Engineer: An aspartate in a loop of FlbD, a flagellar protein from Bacillaceae, meets an arginine from each chain of my antibody Fv.

The target, possibly one domain of the protein, is: MMELTKLNGRPFVLNTTLIEQVEAAPDTTITLLNGNKIVVRESISEVMDLAERFYRRTWIPASRKGENA

The starting design is: VH: EVQLVESGGGLVQPGGSLKLSCAASGFTFSKYSMNWVRQAPGKGLEWVARIFPKELDSDTYYADSVKDRFTISRDDSKNTAYLQMNNLKTEDTAVYYCARYPRSPYEKSAYWGQGTLVTVSS VL: QTVVTQEPSLTVSPGGTVTLTCGSSTGAVTDDDDANWVQQKPGQAPRGLIGSTSNRLSGTPARFSGSLLGGKAALTLSGVQPEDEAEYYCLLRDYGTYVFGGGTKLTVL

Folding the sequences together gives this model.
């Protein structure tokens, strides 16, 4: 789970595993696995950081040299 | 070739209403945000409003100076964006441009219309 | 609310180099602000020059370059030509909205 902010400033929580892609067009737009799109205030780099922290803490450790992820 | 053509400008009294059109051609209109930008006589550019593509529910955003008085809309079947201007004030006097900004670092074009003059005067 | 600040005017000799800057009242300008540079000559519609901070748009001469410099967006003209005399506007993204700077009048003498 990650906390994000809609363009109108309203916070929400997204299941991180539902993200298919993230692009800036120029506003950061998250495409979900079901095809739905959400535009957020966070930059691409901020979304990536939040996703990395989620995977590091809960499910999938960051890749280590010589180990399967 | 990409073209943006504004129309609907004119003379209107304070408190009046006017609707501008931006007819687009030469690109897939439904995939782009569209913007209105104005320029008062002798002044700089002021961004007015933006409407998102249909896939983002055509969400709209406004400058504080026009919020609650202006409404941007689009009709993707006509490749046209609109600006409904209500309760017009003399400070709304300007040339109104429609514009399509680049969506990404990979897009090499921005487009501007020729502008349409709106004069708000008693 | 957000104020975008540009130099009101600058002067440069033909063949010279000049840098126009674009600052934001909310803090340092980054790539996320999606800085765009727009040229306007008297009596003409605006023309886009640079998007996404440094992306030279089609038809923009190579002497124009965009960058981030000292927490501001910057437009650098190297080898300035007389036809570069114009007003230059910076445009920054602000959470779905945009804000123009006041514009810089560039004089080529």
């Amino acid at each position: 789970m990650m906390e994000l902010t809609k363009l109108n400033g309203r916070p929400f929580v997204l299941n991180t595993t539902l993200i298919e892609q993230v692009e800036a067009a120029p506003d950061t737009t998250i495409t979900l696995l079901n095809g739905n799109k959400i535009v957020v205030r966070e930059s691409i780099s901020e979304v990536m950081d939040l996703a990395e922290r989620f995977y590091r803490r809960t499910w999938i450790p960051a890749s280590r040299k010589g180990e399967n992820a | 070739e990409v073209q943006l053509v504004e129309s609907g400008g004119g003379l209107v009294q304070p408190g009046g209403s006017l609707k501008l059109s931006c007819a687009a051609s030469g690109f897939t209109f439904s995939k782009y945000s569209m913007n209105w930008v104005r320029q008062a006589p002798g002044k700089g550019l002021e961004w007015v409003a933006r409407i998102f593509p249909k896939e983002l529910d055509s969400d709209t955003y406004y400058a504080d100076s026009v919020k609650d008085r202006f409404t941007i809309s689009r009709d993707d079947s006509k490749n046209t964006a609109y600006l409904q201007m209500n309760n017009l004030k003399t400070e709304d006097t300007a040339v109104y441009y429609c514009a399509r900004y680049p969506r990404s670092p990979y897009e090499k074009s921005a487009y501007w219309g020729q502008g349409t003059l709106v004069t708000v005067s008693s | 609310q957000t104020v975008v600040t540009q130099e009101p005017s600058l002067t440069v000799s033909p063949g010279g180099t000049v840098t126009l800057t674009c600052g934001s009242s909310t803090g340092a300008v980054t790539d996320d602000d999606d800085a765009n540079w727009v040229q306007q000559k008297p009596g003409q519609a605006p023309r886009g020059l640079i998007g996404s901070t440094s992306n030279r748009l089609s038809g923009t001469p190579a002497r124009f370059s965009g960058s981030l410099l000292g927490g501001k967006a910057a437009l650098t003209l190297s080898g300035v030509q007389p036809e570069d005399e114009a007003e230059y506007y910076c445009l920054l993204r602000d959470y779905g909205t945009y804000v123009f700077g006041g514009g810089t009048k560039l004089t080529v003498l």

Analyst: Numbering sequentially along each chain, that is target D27, salt-bridged to heavy-chain R50 and light-chain R93. Every effect here rests on a model's assessment of the interface, so structures and outcomes alike are computed, not measured.

Engineer: Heavy-chain R103 rests against target A25, and light-chain R93 against target P26 and D27. Would ordering heavy-chain R103S with light-chain R93Q give me a better binder?

Analyst: No, a worse one is predicted, with no reliable placement on the target. Losing the salt bridge may contribute, but the mutations aren't separated.

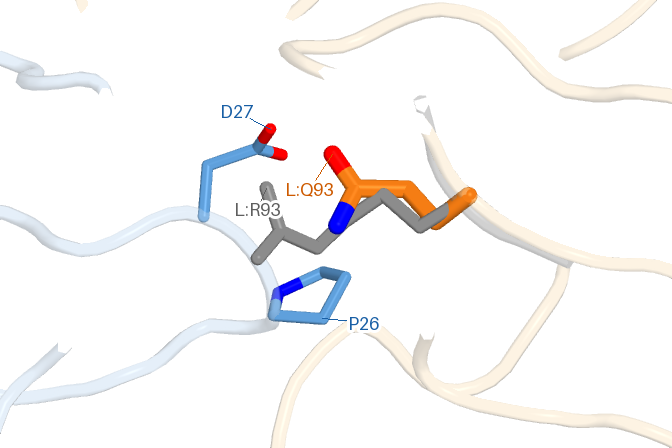
Light-chain R93Q overlaid on the earlier pose near target P26 and D27, with the old side chain gray, the new orange and target residues blue. In every panel, a dashed line is a polar contact in that particular model; the description keeps to bonds found in a majority of the models.

Engineer: Heavy-chain E55 touches target K37, and light-chain Y95 lies against target R41. What happens with heavy-chain E55G and light-chain Y95E?

Analyst: Predicted binding deteriorates, and the pose is uncertain. Glutamate could complement the arginine's charge, but perhaps cannot make up for the packing both mutations remove.

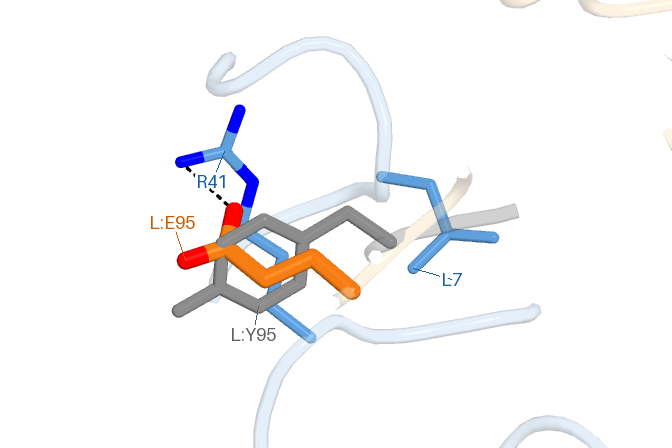
Light-chain Y95E with target L7 and R41.

Engineer: Heavy-chain L56 contacts target K37 and V39, and light-chain D32 meets target S43. Is heavy-chain L56V with light-chain D32Y better, worse or a tie?

Analyst: Worse, by prediction, with no dependable structure. Valine may fall short of the target strand, or tyrosine may crowd the serine.

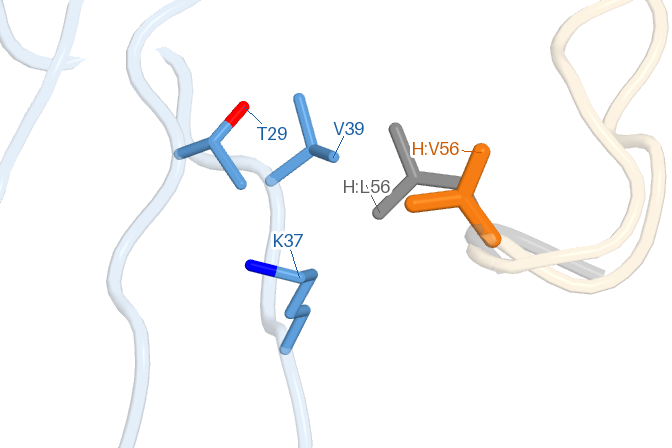
Heavy-chain L56V overlaid on the earlier pose beside target T29, K37 and V39.

Engineer: Light-chain G96 makes a backbone hydrogen bond to target D27, the salt-bridge partner of light-chain R93. Is binding preserved, improved or reduced after light-chain R93A/G96Y?

Analyst: Reduced in the model, which finds no convincing fit. Alanine may leave a gap, while tyrosine may need room that glycine doesn't.

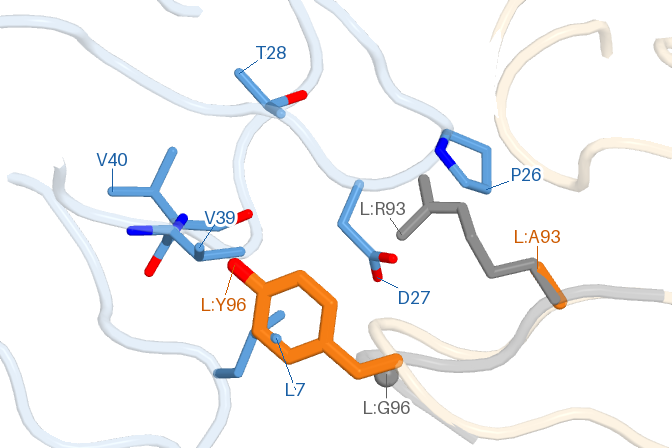
Light-chain R93A/G96Y overlaid on the earlier pose near target L7, P26, D27 and V39.

Engineer: Light-chain D34 sits against target P26. Would light-chain D34G help, together with heavy-chain L56Y at the contact with target K37 and V39?

Analyst: No, expect a worse binder, its pose unresolved. Glycine possibly gives up the proline contact, or tyrosine fits the strand less well than leucine.

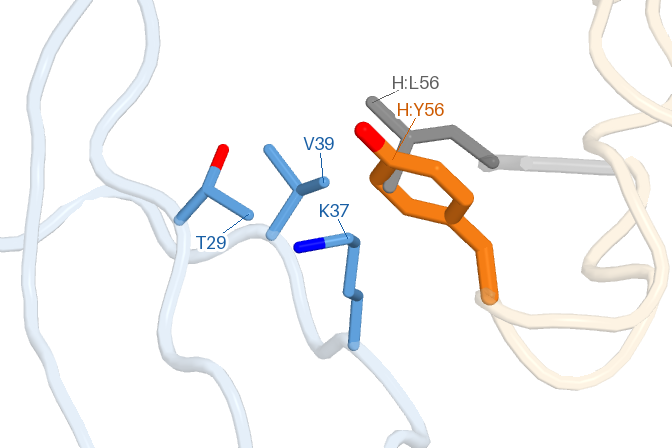
Heavy-chain L56Y with target T29, K37 and V39.

Engineer: What does light-chain D32G/R93Y do, replacing the aspartate on target S43 and the arginine on target P26 and D27?

Analyst: Binding is expected to weaken, and no trustworthy pose shows why. Tyrosine might fit poorly against that loop. The starting design remains the running best.

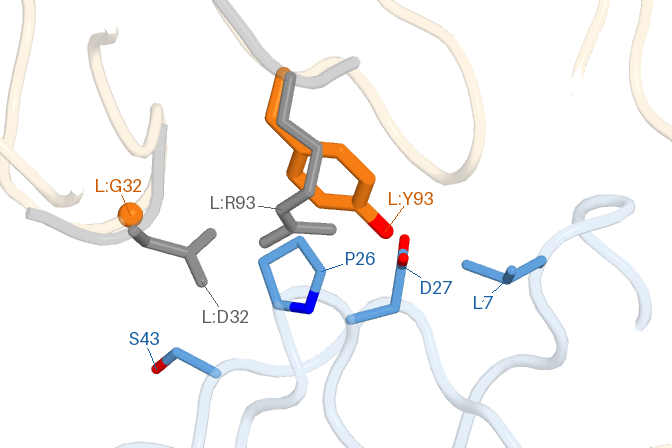
Light-chain D32G/R93Y overlaid on the earlier pose near target P26, D27 and S43.

Engineer: Heavy-chain S33, in CDR-H1, has no consistent target contact. How would you tag S33D?

Analyst: Better, as predicted binding goes, so it joins the running best. The aspartate makes no steady contact either, and target D27 loses its packing with heavy-chain F52 and its hydrogen bond with light-chain G96. The contacts don't explain the gain.

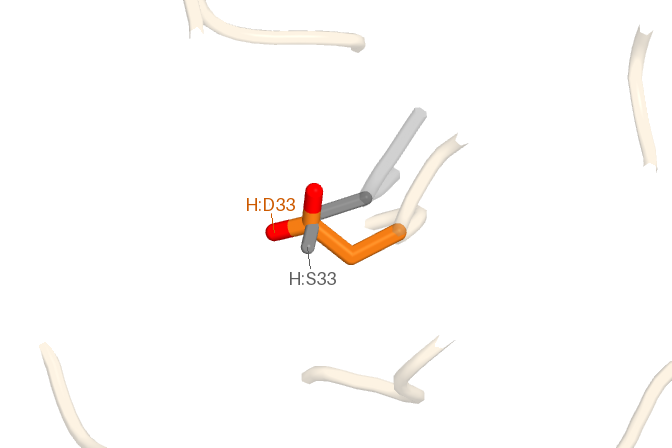
Heavy-chain S33D, with no target residue near enough to draw.

Engineer: Does light-chain D34I, at the CDR-L1 contact with target P26, preserve, improve or reduce binding?

Analyst: It sharply reduces predicted binding. Isoleucine still touches the proline, so I infer that this position prefers a polar side chain or tolerates branching near the backbone poorly.

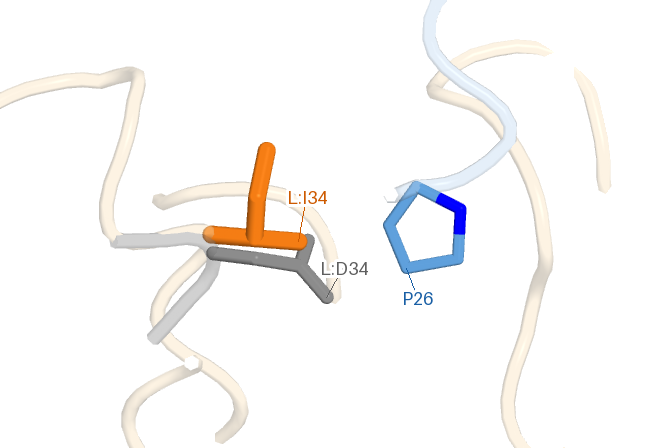
Light-chain D34I with target P26.

Engineer: Heavy-chain A110 has no regular contact, while light-chain R93 still pairs with target D27. Would heavy-chain A110S with light-chain R93L be a better order?

Analyst: Yes, the prediction is a better binder, and both carry forward. Leucine gives up the salt bridge but stays against target P26 and D27, and the light-chain G96 hydrogen bond returns. The serine makes no steady contact. Nonpolar packing on proline plausibly helps, though neither mutation is tested alone.

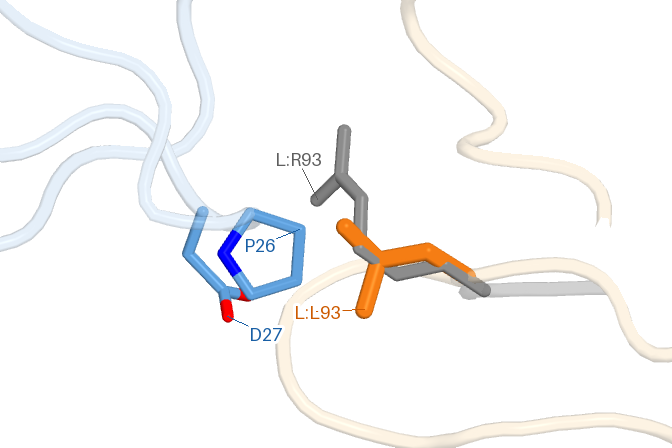
Light-chain R93L with target P26 and D27.

Engineer: Heavy-chain F52 covers target L7 and V39. What happens with heavy-chain F52V plus light-chain L93D, replacing that leucine on target P26 and D27?

Analyst: Modelled binding deteriorates greatly, leaving no credible pose. Valine probably covers less hydrophobic surface, and aspartate may repel target D27.

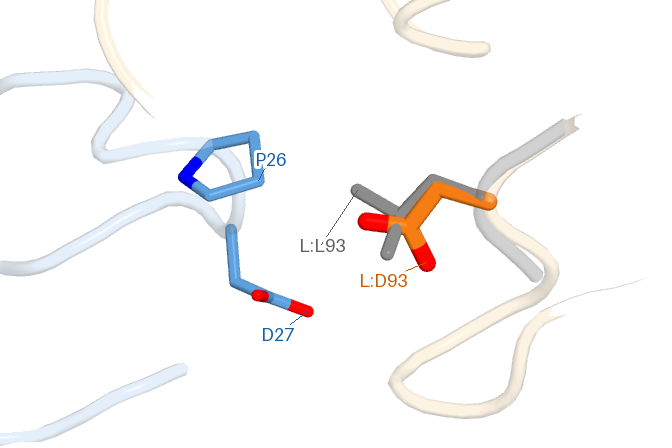
Light-chain L93D overlaid on the earlier pose beside target P26 and D27.

Engineer: Change only that leucine on target P26 and D27. Is light-chain L93F better, worse or tied?

Analyst: Far worse in the prediction. Phenylalanine keeps both contacts, while heavy-chain F52 regains target D27 and light-chain Y98 settles against target P26. Extra contacts needn't mean a better fit, and the rigid ring may strain this junction.

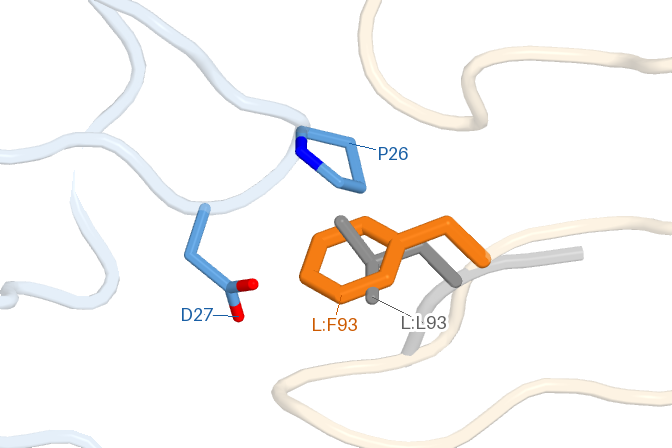
Light-chain L93F with target P26 and D27.

Engineer: Heavy-chain S104 grazes target A24, and light-chain Y98 just brushes target P26. How does binding fare after heavy-chain S104V with light-chain Y98D?

Analyst: It is predicted to fall steeply, with the placement uncertain. Such light contacts hardly explain that, though the tyrosine might support neighbouring loops.

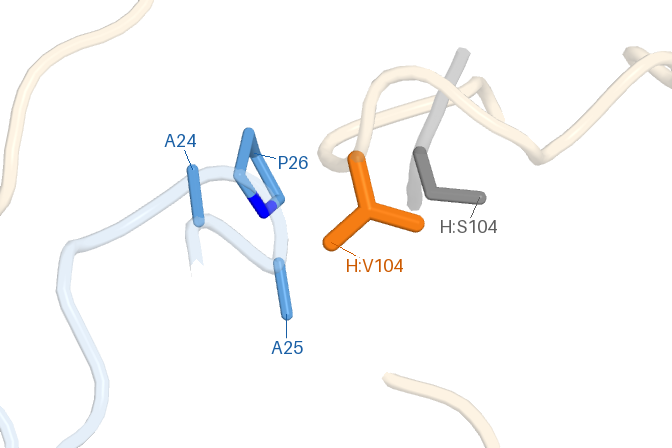
Heavy-chain S104V overlaid on the earlier pose near target A24, A25 and P26.

Engineer: Heavy-chain P105 lacks a stable contact, and light-chain D34 still meets target P26. Would heavy-chain P105K with light-chain D34N beat the running best?

Analyst: Yes, it is computed to bind better and becomes the running best. Asparagine keeps the proline contact, and lysine finds no steady partner. Shedding charge while staying polar may suit a loop bearing target D27, but either mutation could be responsible.

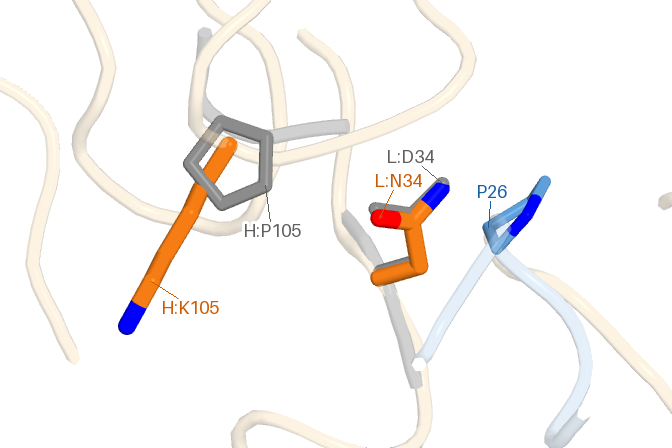
Light-chain D34N and heavy-chain P105K with target P26.

Engineer: Heavy-chain R103 now only skims target A24, A25 and P26. What happens with R103K?

Analyst: Predicted binding stays about level, so the running best keeps arginine. Lysine rests on target A25, and either long, positive side chain seems adequate.

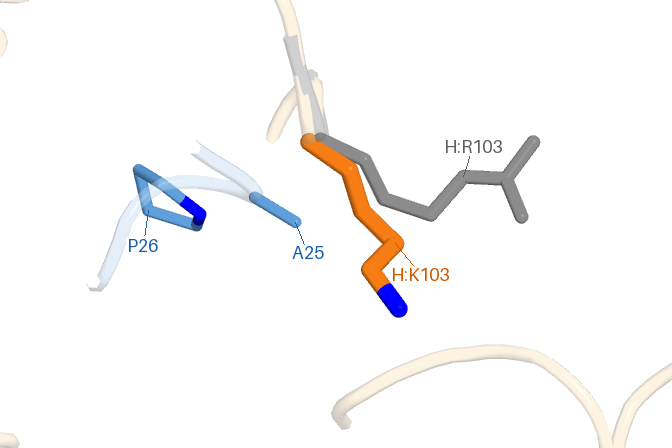
Heavy-chain R103K with target A25 and P26.

Engineer: Light-chain Y95 leans on target R41, and light-chain G96 hydrogen-bonds to target D27. What tag does Y95D/G96V get?

Analyst: Much worse, the model predicts, and it cannot place the binder confidently. Aspartate removes the ring against the arginine, and valine may distort the backbone that makes the bond.

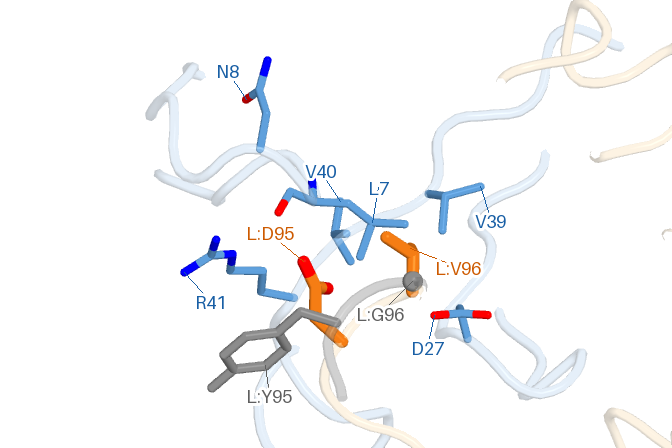
Light-chain Y95D/G96V overlaid on the earlier pose near target L7, D27, V39 and R41.

Engineer: Target D27 has its salt bridge from heavy-chain R50 and its hydrogen bond from light-chain G96. Is binding preserved, improved or reduced with heavy-chain R50N and light-chain G96L?

Analyst: Greatly reduced, by prediction, with no clear binding arrangement. Neutral asparagine cannot form the bridge and leucine may crowd the loop, so both holds could be lost.

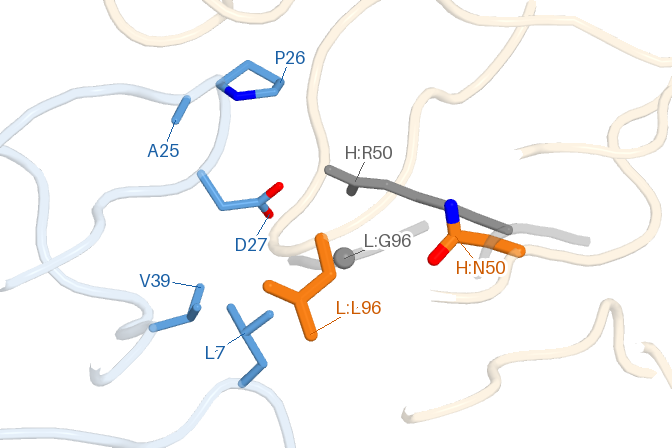
Heavy-chain R50N and light-chain G96L overlaid on the earlier pose near target L7, P26, D27 and V39.

Engineer: Light-chain L93 contacts target P26 and D27, and light-chain Y98 only just reaches the proline. Would ordering L93Y/Y98R improve things?

Analyst: No, expect far weaker binding, with the pose in doubt. That fits the earlier rounds with a ring at light-chain 93, although the arginine may also hurt.

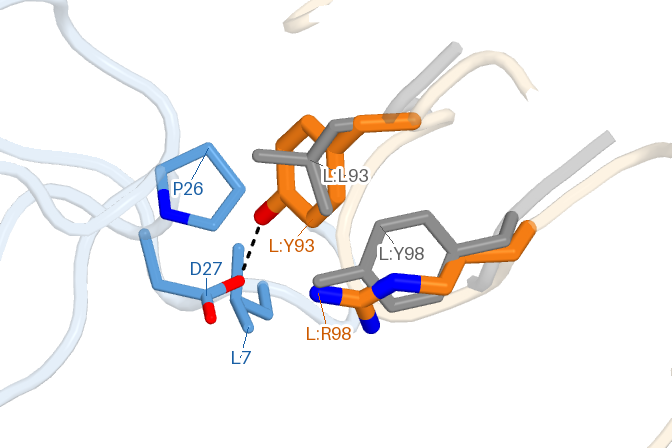
Light-chain L93Y/Y98R with target L7, P26 and D27.

Engineer: Which design is best overall?

Analyst: The one carrying heavy-chain S33D/P105K/A110S and light-chain D34N/R93L. It has a confidently modelled interface and is predicted to bind far better than the start: VH: EVQLVESGGGLVQPGGSLKLSCAASGFTFSKYDMNWVRQAPGKGLEWVARIFPKELDSDTYYADSVKDRFTISRDDSKNTAYLQMNNLKTEDTAVYYCARYPRSKYEKSSYWGQGTLVTVSS VL: QTVVTQEPSLTVSPGGTVTLTCGSSTGAVTDDDNANWVQQKPGQAPRGLIGSTSNRLSGTPARFSGSLLGGKAALTLSGVQPEDEAEYYCLLLDYGTYVFGGGTKLTVL

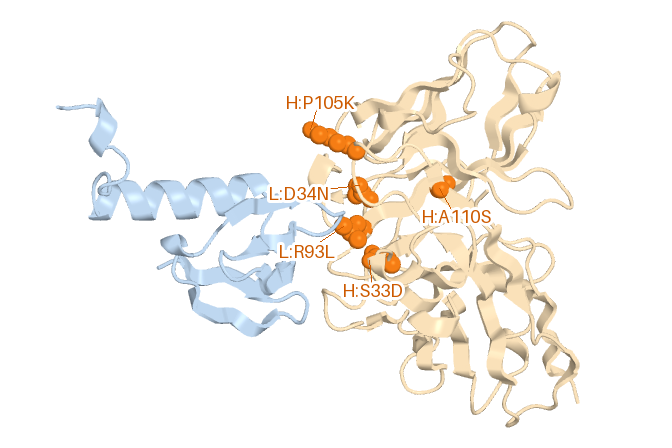
The whole final complex, target pale blue and binder pale orange, with side chains that differ from the start as orange spheres.

Engineer: What does this target want from a binder?

Analyst: The predictions favor holding target D27 with positive heavy-chain R50 and the backbone of light-chain G96, while target P26 meets aliphatic light-chain L93 and small, polar light-chain N34. A second salt bridge appears dispensable. Around that centre, the favored design keeps aromatic heavy-chain F52 and Y61 on target L7, hydrophobic heavy-chain F52 and L56 on target V39, heavy-chain E55 and L56 against target K37, and the ring of light-chain Y95 on target R41.

The clearest things to avoid are isoleucine at light-chain 34 and phenylalanine at light-chain 93, each tested alone. The predictions also disfavor replacing light-chain G96 with something bulkier, putting acids at light-chain 93 or 95, and putting charge at light-chain 98, though that evidence comes only from paired mutations.